# Substitutions in a nanobody against a bacterial START-like domain-containing protein

The target is a bacterial START-like domain-containing protein: MSEKVKFTLEYEIRSSSKILYNYISQPNGLSEWFADDVKVKDQIFTFIWDDGEEQKAKMLSFKENKAVKFHWVDDEPYTYFELEIVKDELTNDVALVITDFALSENLKDRQMIWNVQIESLLNVIGA

The starting nanobody, numbered sequentially along its chain: EVQLVESGGGLVQPGGSLTLSCAASGFTSSFSSRAWYRQAPGKKRELVAYILINGNTDYMDSVKGRFTISRDNAKNSVYLQMNSLRAEDTAVYYCAKVTAVVLYVPNNEADYWGQGTLVTVSS

This is the structural model for those sequences.
């Protein structure tokens, strides 16, 4: 059985940590870039796309203005994706650090998907 | 322009220790993930350890417990402390600046590389 491997991506984001946190943690923020609609019950986020795709993720943890971690409920139990905000204290630049899991043969495709989604986020923020 | 300069390589006996250093310029060390790779003769370059911009670290299985990566942001430097060295650790070690990191994948995804420093572990 192939095991998914952890990978990490980093993106520079021209935004404040507080604004970015709202886009990665709140249903109405996530629905601007990550999915077409987002519904939340308790800790379960349902992400809905216009092509009819639905996926559920459990929010495993959060740190306000810093990070959110999710687990796709239908994925392998050891997997998660995490969106973490890192601020450079010298320059005040902000980065989004994404940790995710994929089969090694799918890593480049997963990275390309994240690139497209982050480009959408950047457009919404007006960066 | 990004520049990475490794140092600290040398000849050491099995069971010995070395500390590799990587000095960087052209970016802030706190805003860059850094990695150590190594390449033995005739082998593909492999990721040994990384330290992310958030401070998180990880290591390839064969070096866990023996190697420690660390960062000194004030000196814009990253270090690899190598203990309990074995013959199979013999390689040229490269410091790298990375934006995507995958352990156990032989392909190298680094944005910038240093020149390398040779570590030889021999009786």
């Amino acid at each position: 059985m192939s095991e998914k491997v952890k990978f990490t991506l980093e993106y520079e984001i021209r935004s404040s940590s507080k604004i970015l946190y709202n886009y990665i943690s709140q249903p109405n923020g996530l629905s601007e870039w990550f999915a077409d609609d987002v519904k939340v019950k308790d800790q379960i986020f349902t992400f809905i796309w216009d092509d009819g795709e639905e996926q559920k993720a459990k929010m495993l943890s959060f740190k306000e203005n810093k990070a959110v971690k999710f687990h796709w409920v239908d994925d392998e139990p050891y997997t998660y994706f995490e969106l973490e905000i890192v601020k450079d204290e010298l320059t005040n630049d902000v980065a989004l650090v994404i940790t995710d899991f994929a089969l090694s043969e799918n890593l480049k495709d997963r990275q390309m998907i994240w690139n497209v989604q982050i480009e959408s986020l950047l457009n919404v923020i007006g960066a | 322009e990004v520049q990475l300069v490794e140092s600290g390589g040398g000849l050491v006996q099995p069971g010995g220790s070395l500390t590799l250093s990587c000095a960087a310029s052209g970016f802030t060390s706190s805003f860059s993930s850094r990695a150590w790779y190594r390449q033995a003769p005739g082998k593909k370059r492999e990721l040994v350890a990384y330290i992310l911009i958030n401070g998180n670290t990880d290591y390839m299985d064969s070096v866990k417990g023996r190697f420690t990566i660390s960062r000194d942001n004030a000196k814009n430097s990253v270090y690899l402390q190598m203990n309990s060295l074995r013959a199979e650790d013999t390689a040229v070690y490269y410091c790298a600046k990375v934006t995507a990191v995958v352990l156990y994948v032989p392909n190298n995804e680094a944005d910038y590389w240093g020149q390398g420093t040779l570590v030889t572990v021999s009786s």

Binding was never measured, and every structure and outcome here is a computed prediction.

## D58I

The first mutant puts isoleucine in place of D58, a CDR2 residue that only grazes the target's K6. The substitution is computed to be unfavorable, and the starting design remains the parent. The mutant has no reliably predicted pose, but losing a negative charge near a lysine may be the cost.

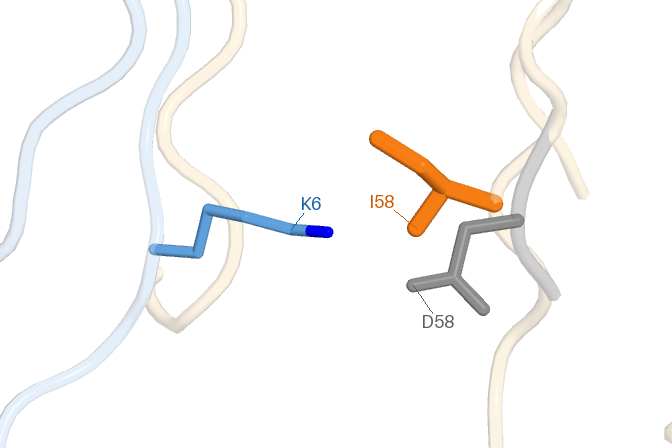
D58I laid onto the parent's pose near target K6, with the old side chain in gray, the new one in orange and the target residue in blue. Only one of the repeated predictions is pictured each time, with dashes for its possible hydrogen bonds; only those that persist from model to model count as bonds in the text.

## A100N

A100 in CDR3, which lightly touches target residues T8, L9 and Q111, becomes asparagine. This is predicted to be harmless but no real help, so alanine stays. N100 rests against L9 and hydrogen bonds to Q111, gains that may be offset by pulling an amide out of water.

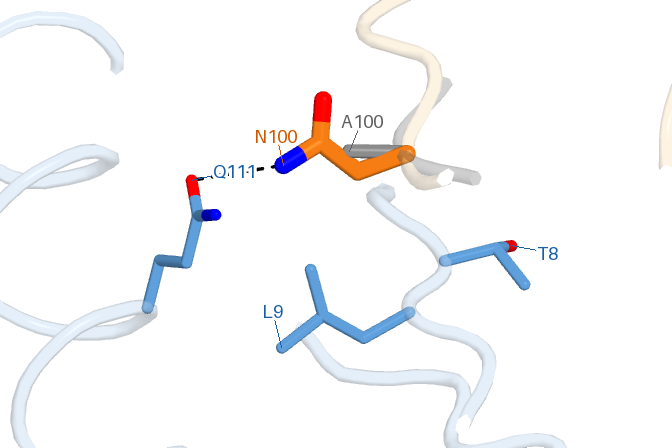
A100N with target residues T8, L9 and Q111.

## L52E

L52 in CDR2 lies against the target's T8, and this mutant makes it glutamate. It underperforms badly in silico, and the binder can no longer be placed with confidence. The substitution probably trades a useful nonpolar contact for repulsion from the target's nearby E10.

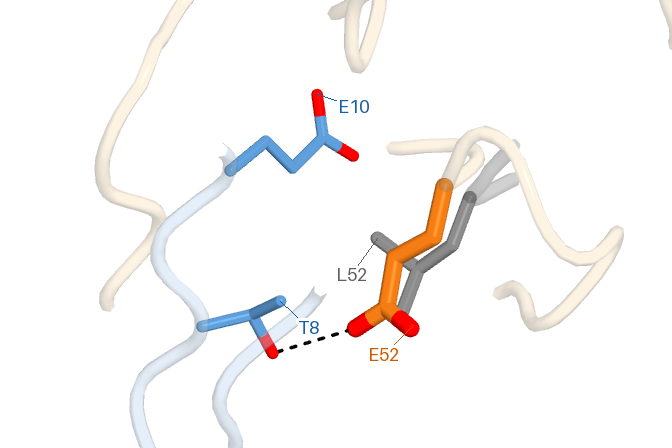
L52E with target residues T8 and E10.

## V102S

Serine replaces V102 in CDR3, which sits against the target's hydrophobic F7 and L107. The change is computed to be strongly favorable, and this mutant becomes the parent.

S102 keeps the F7 contact and hydrogen bonds to the backbone of target K6, while the binder's Y104 now reaches target V5. Branched valine may have been too bulky for the loop to settle here. Size and hydrogen bonding change together, so this mutant alone cannot separate them.

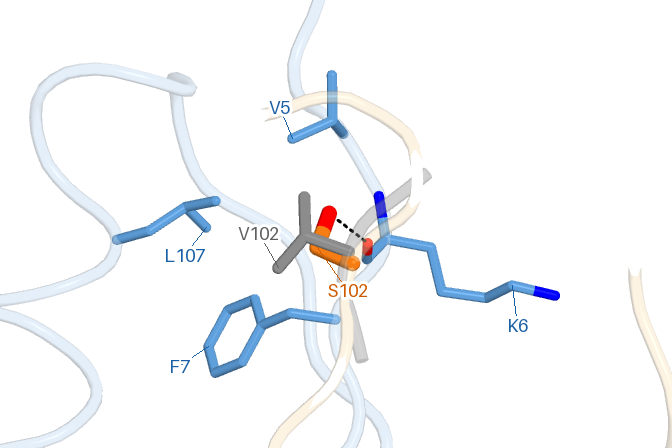
V102S with target residues V5, K6, F7 and L107.

## L52Q/N54K/T99W/A100T

In the parent, L52 contacts target T8, N54 hydrogen bonds to target E84, T99 pairs its backbone with that of target E10, and A100 brushes target T8, L9 and Q111. Replacing all four is predicted to be very harmful. No dependable pose emerges. A large tryptophan could disturb the backbone pairing, but no single substitution can be blamed.

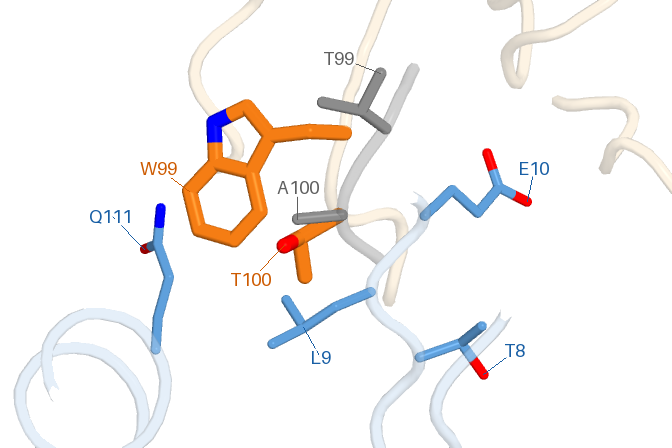
T99W and A100T with target residues T8, L9, E10 and Q111.

## T28S/T57I/Y104E/E109D

Of these binder residues, only Y104 has a steady partner, the target's V5. T28 in CDR1, T57 in CDR2 and E109 in CDR3 have none. The mutant outperforms the parent in silico, and all four substitutions carry forward.

E104 still lies against V5, S28 grazes target D88, D109 grazes target K108, and I57 makes no lasting contact. An aspartate near a lysine could help, though these small shifts do not reveal which substitution matters.

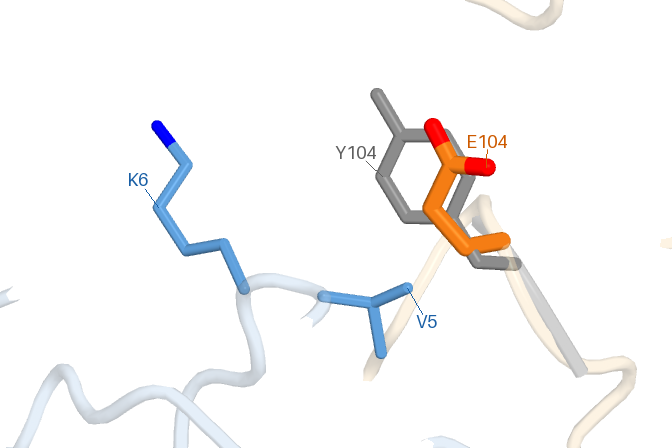
Y104E with target residues V5 and K6.

## E104V

The newly installed E104, which leans on target V5, now becomes valine. The result is computed to be unfavorable, so glutamate stays. V104 touches V5 too, so the contacts do not explain the loss. Perhaps this loop position is exposed enough to prefer a flexible, charged side chain.

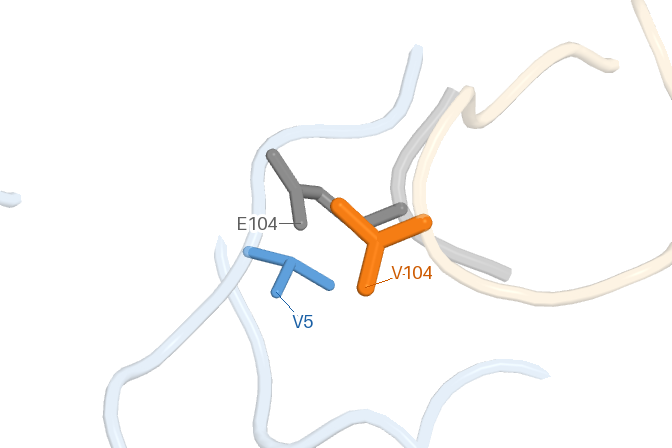
E104V with target residue V5.

## V101A

V101 in CDR3 makes a backbone-to-backbone hydrogen bond with target T8. Trimming it to alanine is predicted to be harmful. The bond survives, which points to the side chain. Valine branches at its beta carbon and favors an extended backbone, so it may hold this stretch in shape for pairing with the target's strand.

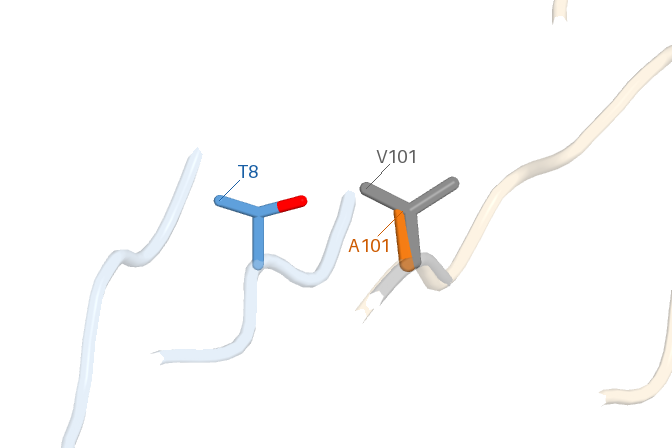
V101A with target residue T8.

## I53V/N54Y/S102M/E104D

In CDR2, I53 nestles against target E10, V86 and V97, and N54 bonds to target E84. In CDR3, S102 meets target K6 and F7, and E104 meets target V5. With all four changed, the mutant underperforms in silico by a wide margin and its pose is uncertain. Tyrosine and methionine may crowd sites that held smaller residues, although their effects are not isolated.

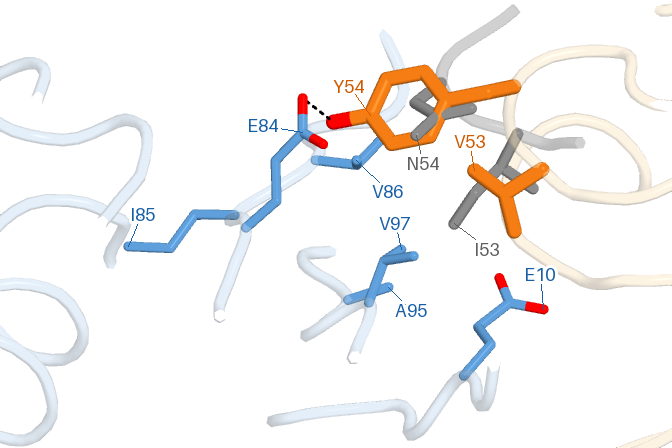
N54Y and I53V with target residues including E10, E84, V86 and V97.

## A100S

Serine adds a hydroxyl to A100, which sits loosely beside target T8, L9 and Q111. The substitution is computed to be unfavorable. S100 makes the same faint contacts, leaving the cause unclear. One possibility is that its polar group finds no partner, whereas the longer asparagine could reach Q111.

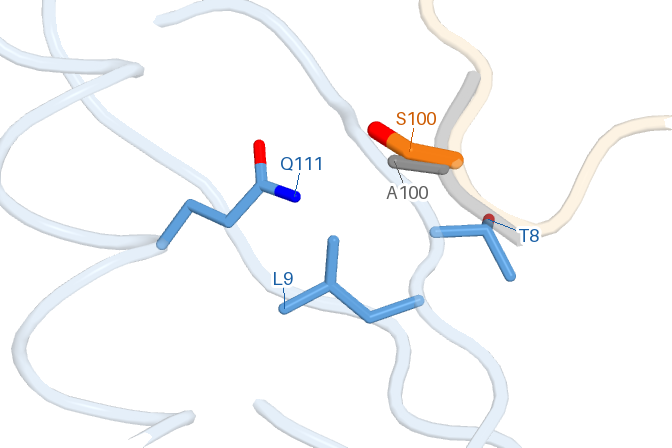
A100S with target residues T8, L9 and Q111.

## I53R/T99L/V101I/D109E

This mutant alters I53, which contacts target E10, V86 and V97, along with T99 and V101, which pair with the target backbone at E10 and T8. It also lengthens D109, near target K108. Together the substitutions are predicted to be very harmful.

The new contacts look attractive. R53 forms salt bridges with target E10 and E12, makes a backbone hydrogen bond to E10 and touches target A95. E109 forms a salt bridge with K108, the binder's S30 bonds to target D88, and I101 keeps its backbone bond. However, R53 leaves V86 and V97, and L99 loses the pairing with E10. Surface salt bridges, which compete with water, may be poor compensation for those losses.

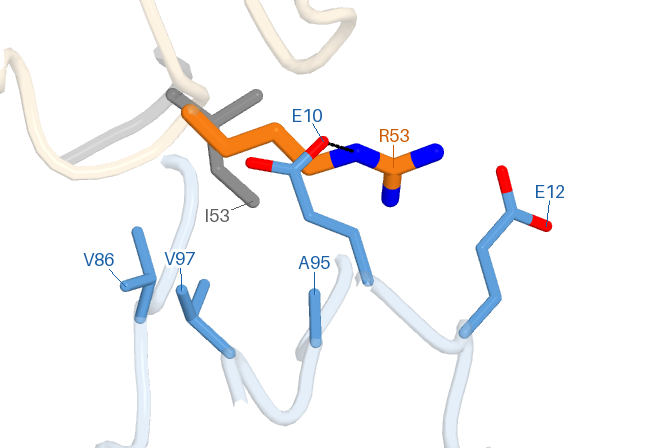
I53R with target residues E10, E12, V86, A95 and V97.

## V101Y

Tyrosine takes the place of V101, the backbone partner of target T8. In silico, this mutant underperforms the parent.

The T8 bond persists, but contacts shift elsewhere. The binder's F31 gains target E12 and loses V86 and K87, and N54 no longer packs against target E84. I53 and T99 gain backbone hydrogen bonds to target E10 and Q111, respectively. The ring may nudge the whole binder out of position, and like alanine, tyrosine lacks valine's beta branch.

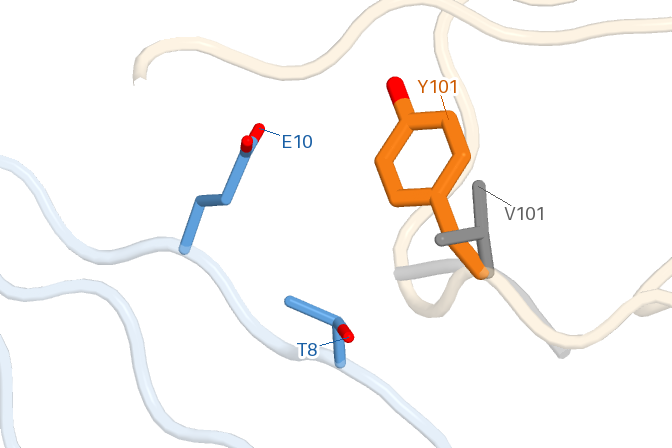
V101Y with target residues T8 and E10.

## N54H

N54, which both rests on and hydrogen bonds to target E84, changes to histidine. This single substitution is computed to be strongly unfavorable. The prediction gives no trustworthy pose, but a plausible reading is that the site needs the size and geometry of a small amide, which a ring cannot reproduce.

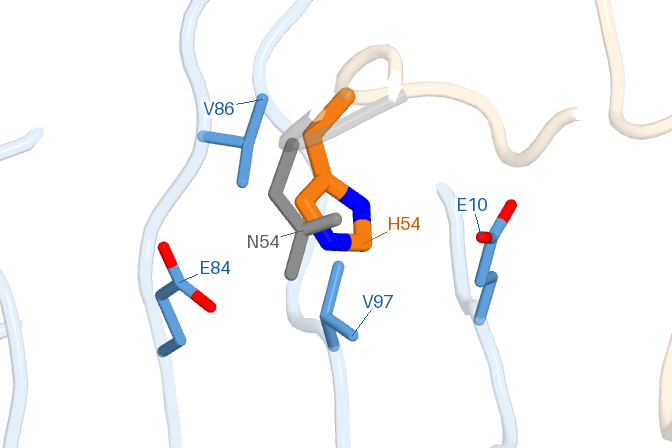
N54H with target residues E10, E84, V86 and V97.

## I53R/T99L/V101I/S102V

I53, lying on target E10, V86 and V97, is again replaced together with the backbone-pairing T99 and V101. This time S102, which contacts target K6 and F7, also reverts to valine. The mutant underperforms severely in silico, with no well-defined complex. Since V102S helped so much, its reversal probably contributes, but the other three substitutions also belonged to an earlier large loss.

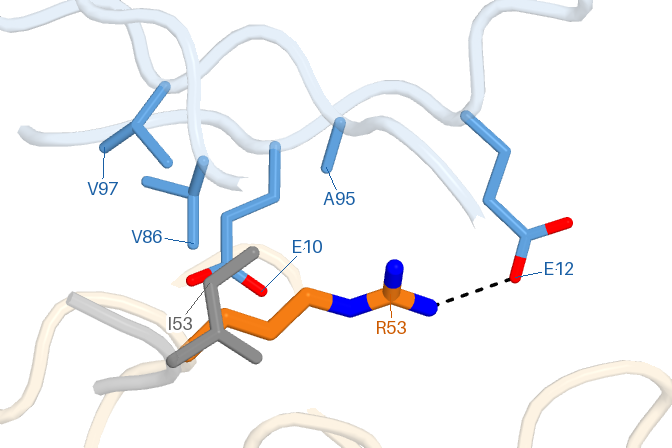
I53R with target residues E10, E12, V86, A95 and V97.

## F31N

F31 in CDR1 spreads its ring across target V86, K87, D88, D93, V94 and A95. Swapping it for asparagine is computed to be roughly neutral, and the parent keeps phenylalanine.

N31 only skims D88, while the binder's S29 gains a hydrogen bond to that residue. Either the new bond compensates, or the ring contributes less on this partly charged surface than its broad footprint suggests.

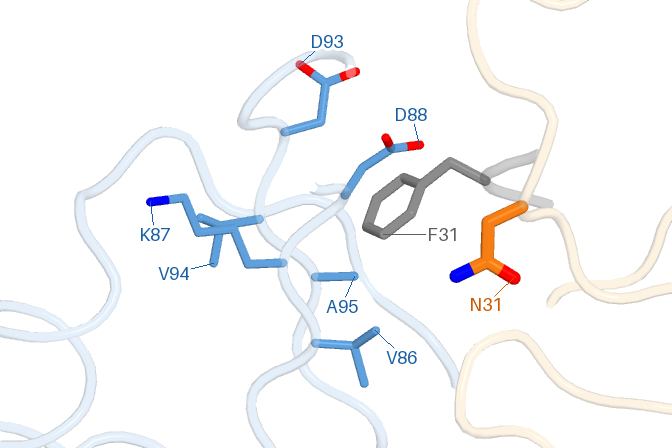
F31N with target residues V86, K87, D88, D93, V94 and A95.

## V98H

V98, near the start of CDR3, makes only glancing contact with target E10. Histidine here is predicted to be highly harmful.

H98 has no stable contact with the target, while the binder's L52 gains packing against E10 and I53 gains a backbone hydrogen bond to it. These changes do not account for so large a loss. Valine may instead support the shape of CDR3 just before it pairs with the target.

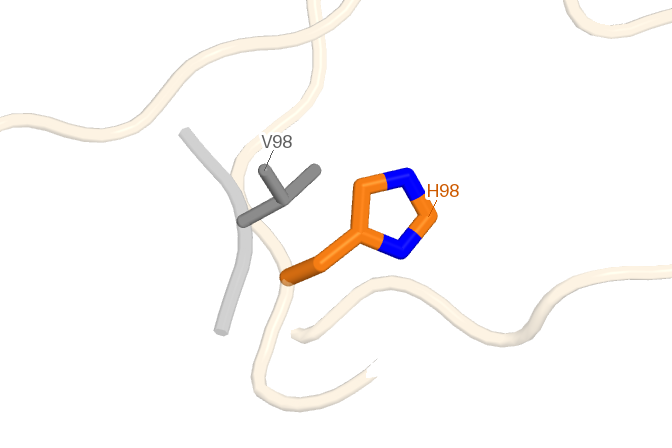
V98H, with no target residue close enough to be drawn.

## S102A

Alanine removes the hydroxyl from S102, which hydrogen bonds to the backbone of target K6 and touches target F7. The substitution is predicted to be helpful, and the mutant becomes the parent.

A102 retains the F7 contact, while the K6 bond disappears and the binder's E104 comes away from target V5. The hydrogen bond therefore looks dispensable, and serine's earlier advantage over valine most likely came from being small. Alanine is small too, and its methyl group suits an aromatic neighbor.

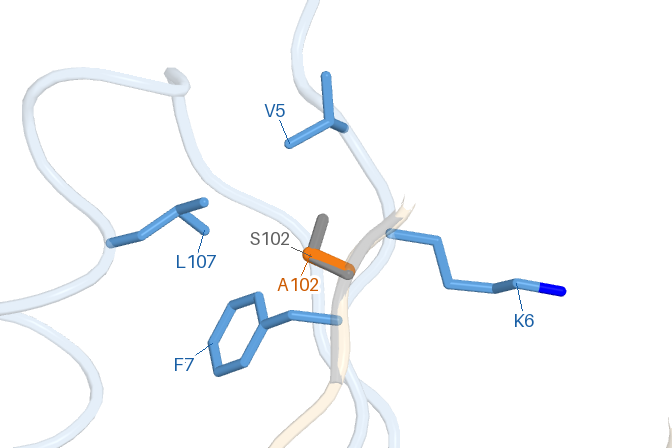
S102A with target residues V5, K6, F7 and L107.

## I53N/T99N/A100Y/A102W

Asparagines replace I53, which lies on target E10, V86 and V97, and T99, the backbone partner of E10. Aromatic residues replace A100, near target T8, L9 and Q111, and A102, against target F7. The combination is computed to be strongly unfavorable and is dropped. No pose is predicted with confidence. Crowding by the rings and lost nonpolar contact at position 53 are both plausible causes.

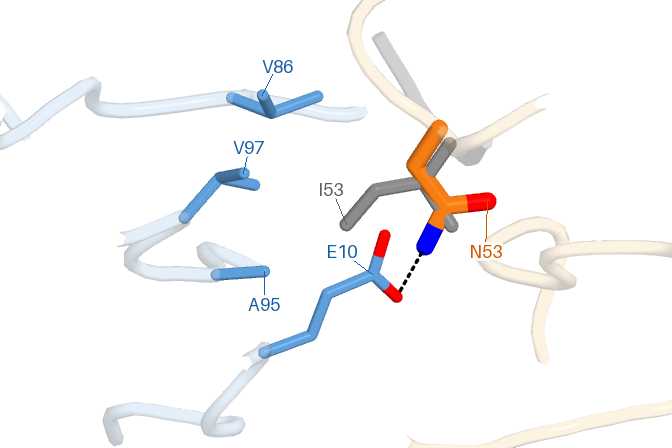
I53N with target residues E10, V86, A95 and V97.

## The final design: T28S/T57I/V102A/Y104E/E109D

The best design overall is the parent established by S102A: EVQLVESGGGLVQPGGSLTLSCAASGFSSSFSSRAWYRQAPGKKRELVAYILINGNIDYMDSVKGRFTISRDNAKNSVYLQMNSLRAEDTAVYYCAKVTAVALEVPNNDADYWGQGTLVTVSS

It far outperforms the starting nanobody in silico, and its interface is predicted with confidence. In that complex, the binder's unchanged V105 lies against target V5 and L107.

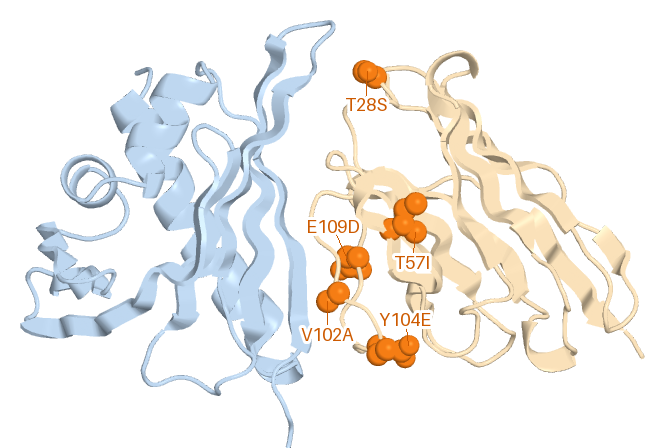
The final complex, with the target in pale blue, the binder in pale orange and the side chains that differ from the start as orange spheres.

## What this target wants from a binder

The predictions favor a CDR3 that runs alongside the target's strand, with T99 and V101 bonding backbone to backbone with target E10 and T8. Side chains matter along this stretch even where they touch little. Valine is preferred to histidine at binder position 98 and to alanine or tyrosine at 101, while 100 accepts alanine or asparagine better than serine. The clearest gain comes from a small residue at 102, facing target F7, where alanine is ahead of serine and serine far ahead of valine.

In CDR2, the predictions favor leucine at 52 against target T8 and asparagine at 54 against target E84. Isoleucine at 53 looks well suited to target V86 and V97, though it was only ever changed alongside other residues. At the edges, the binder's D58 is preferred to isoleucine and E104 to valine, while position 31 tolerates losing its ring.

The predictions argue against an acid at 52, histidine at 54 or 98, and bulk at 102. They also warn against adding polar contacts for their own sake, since a close fit along the paired strand appears to matter more than extra hydrogen bonds or salt bridges.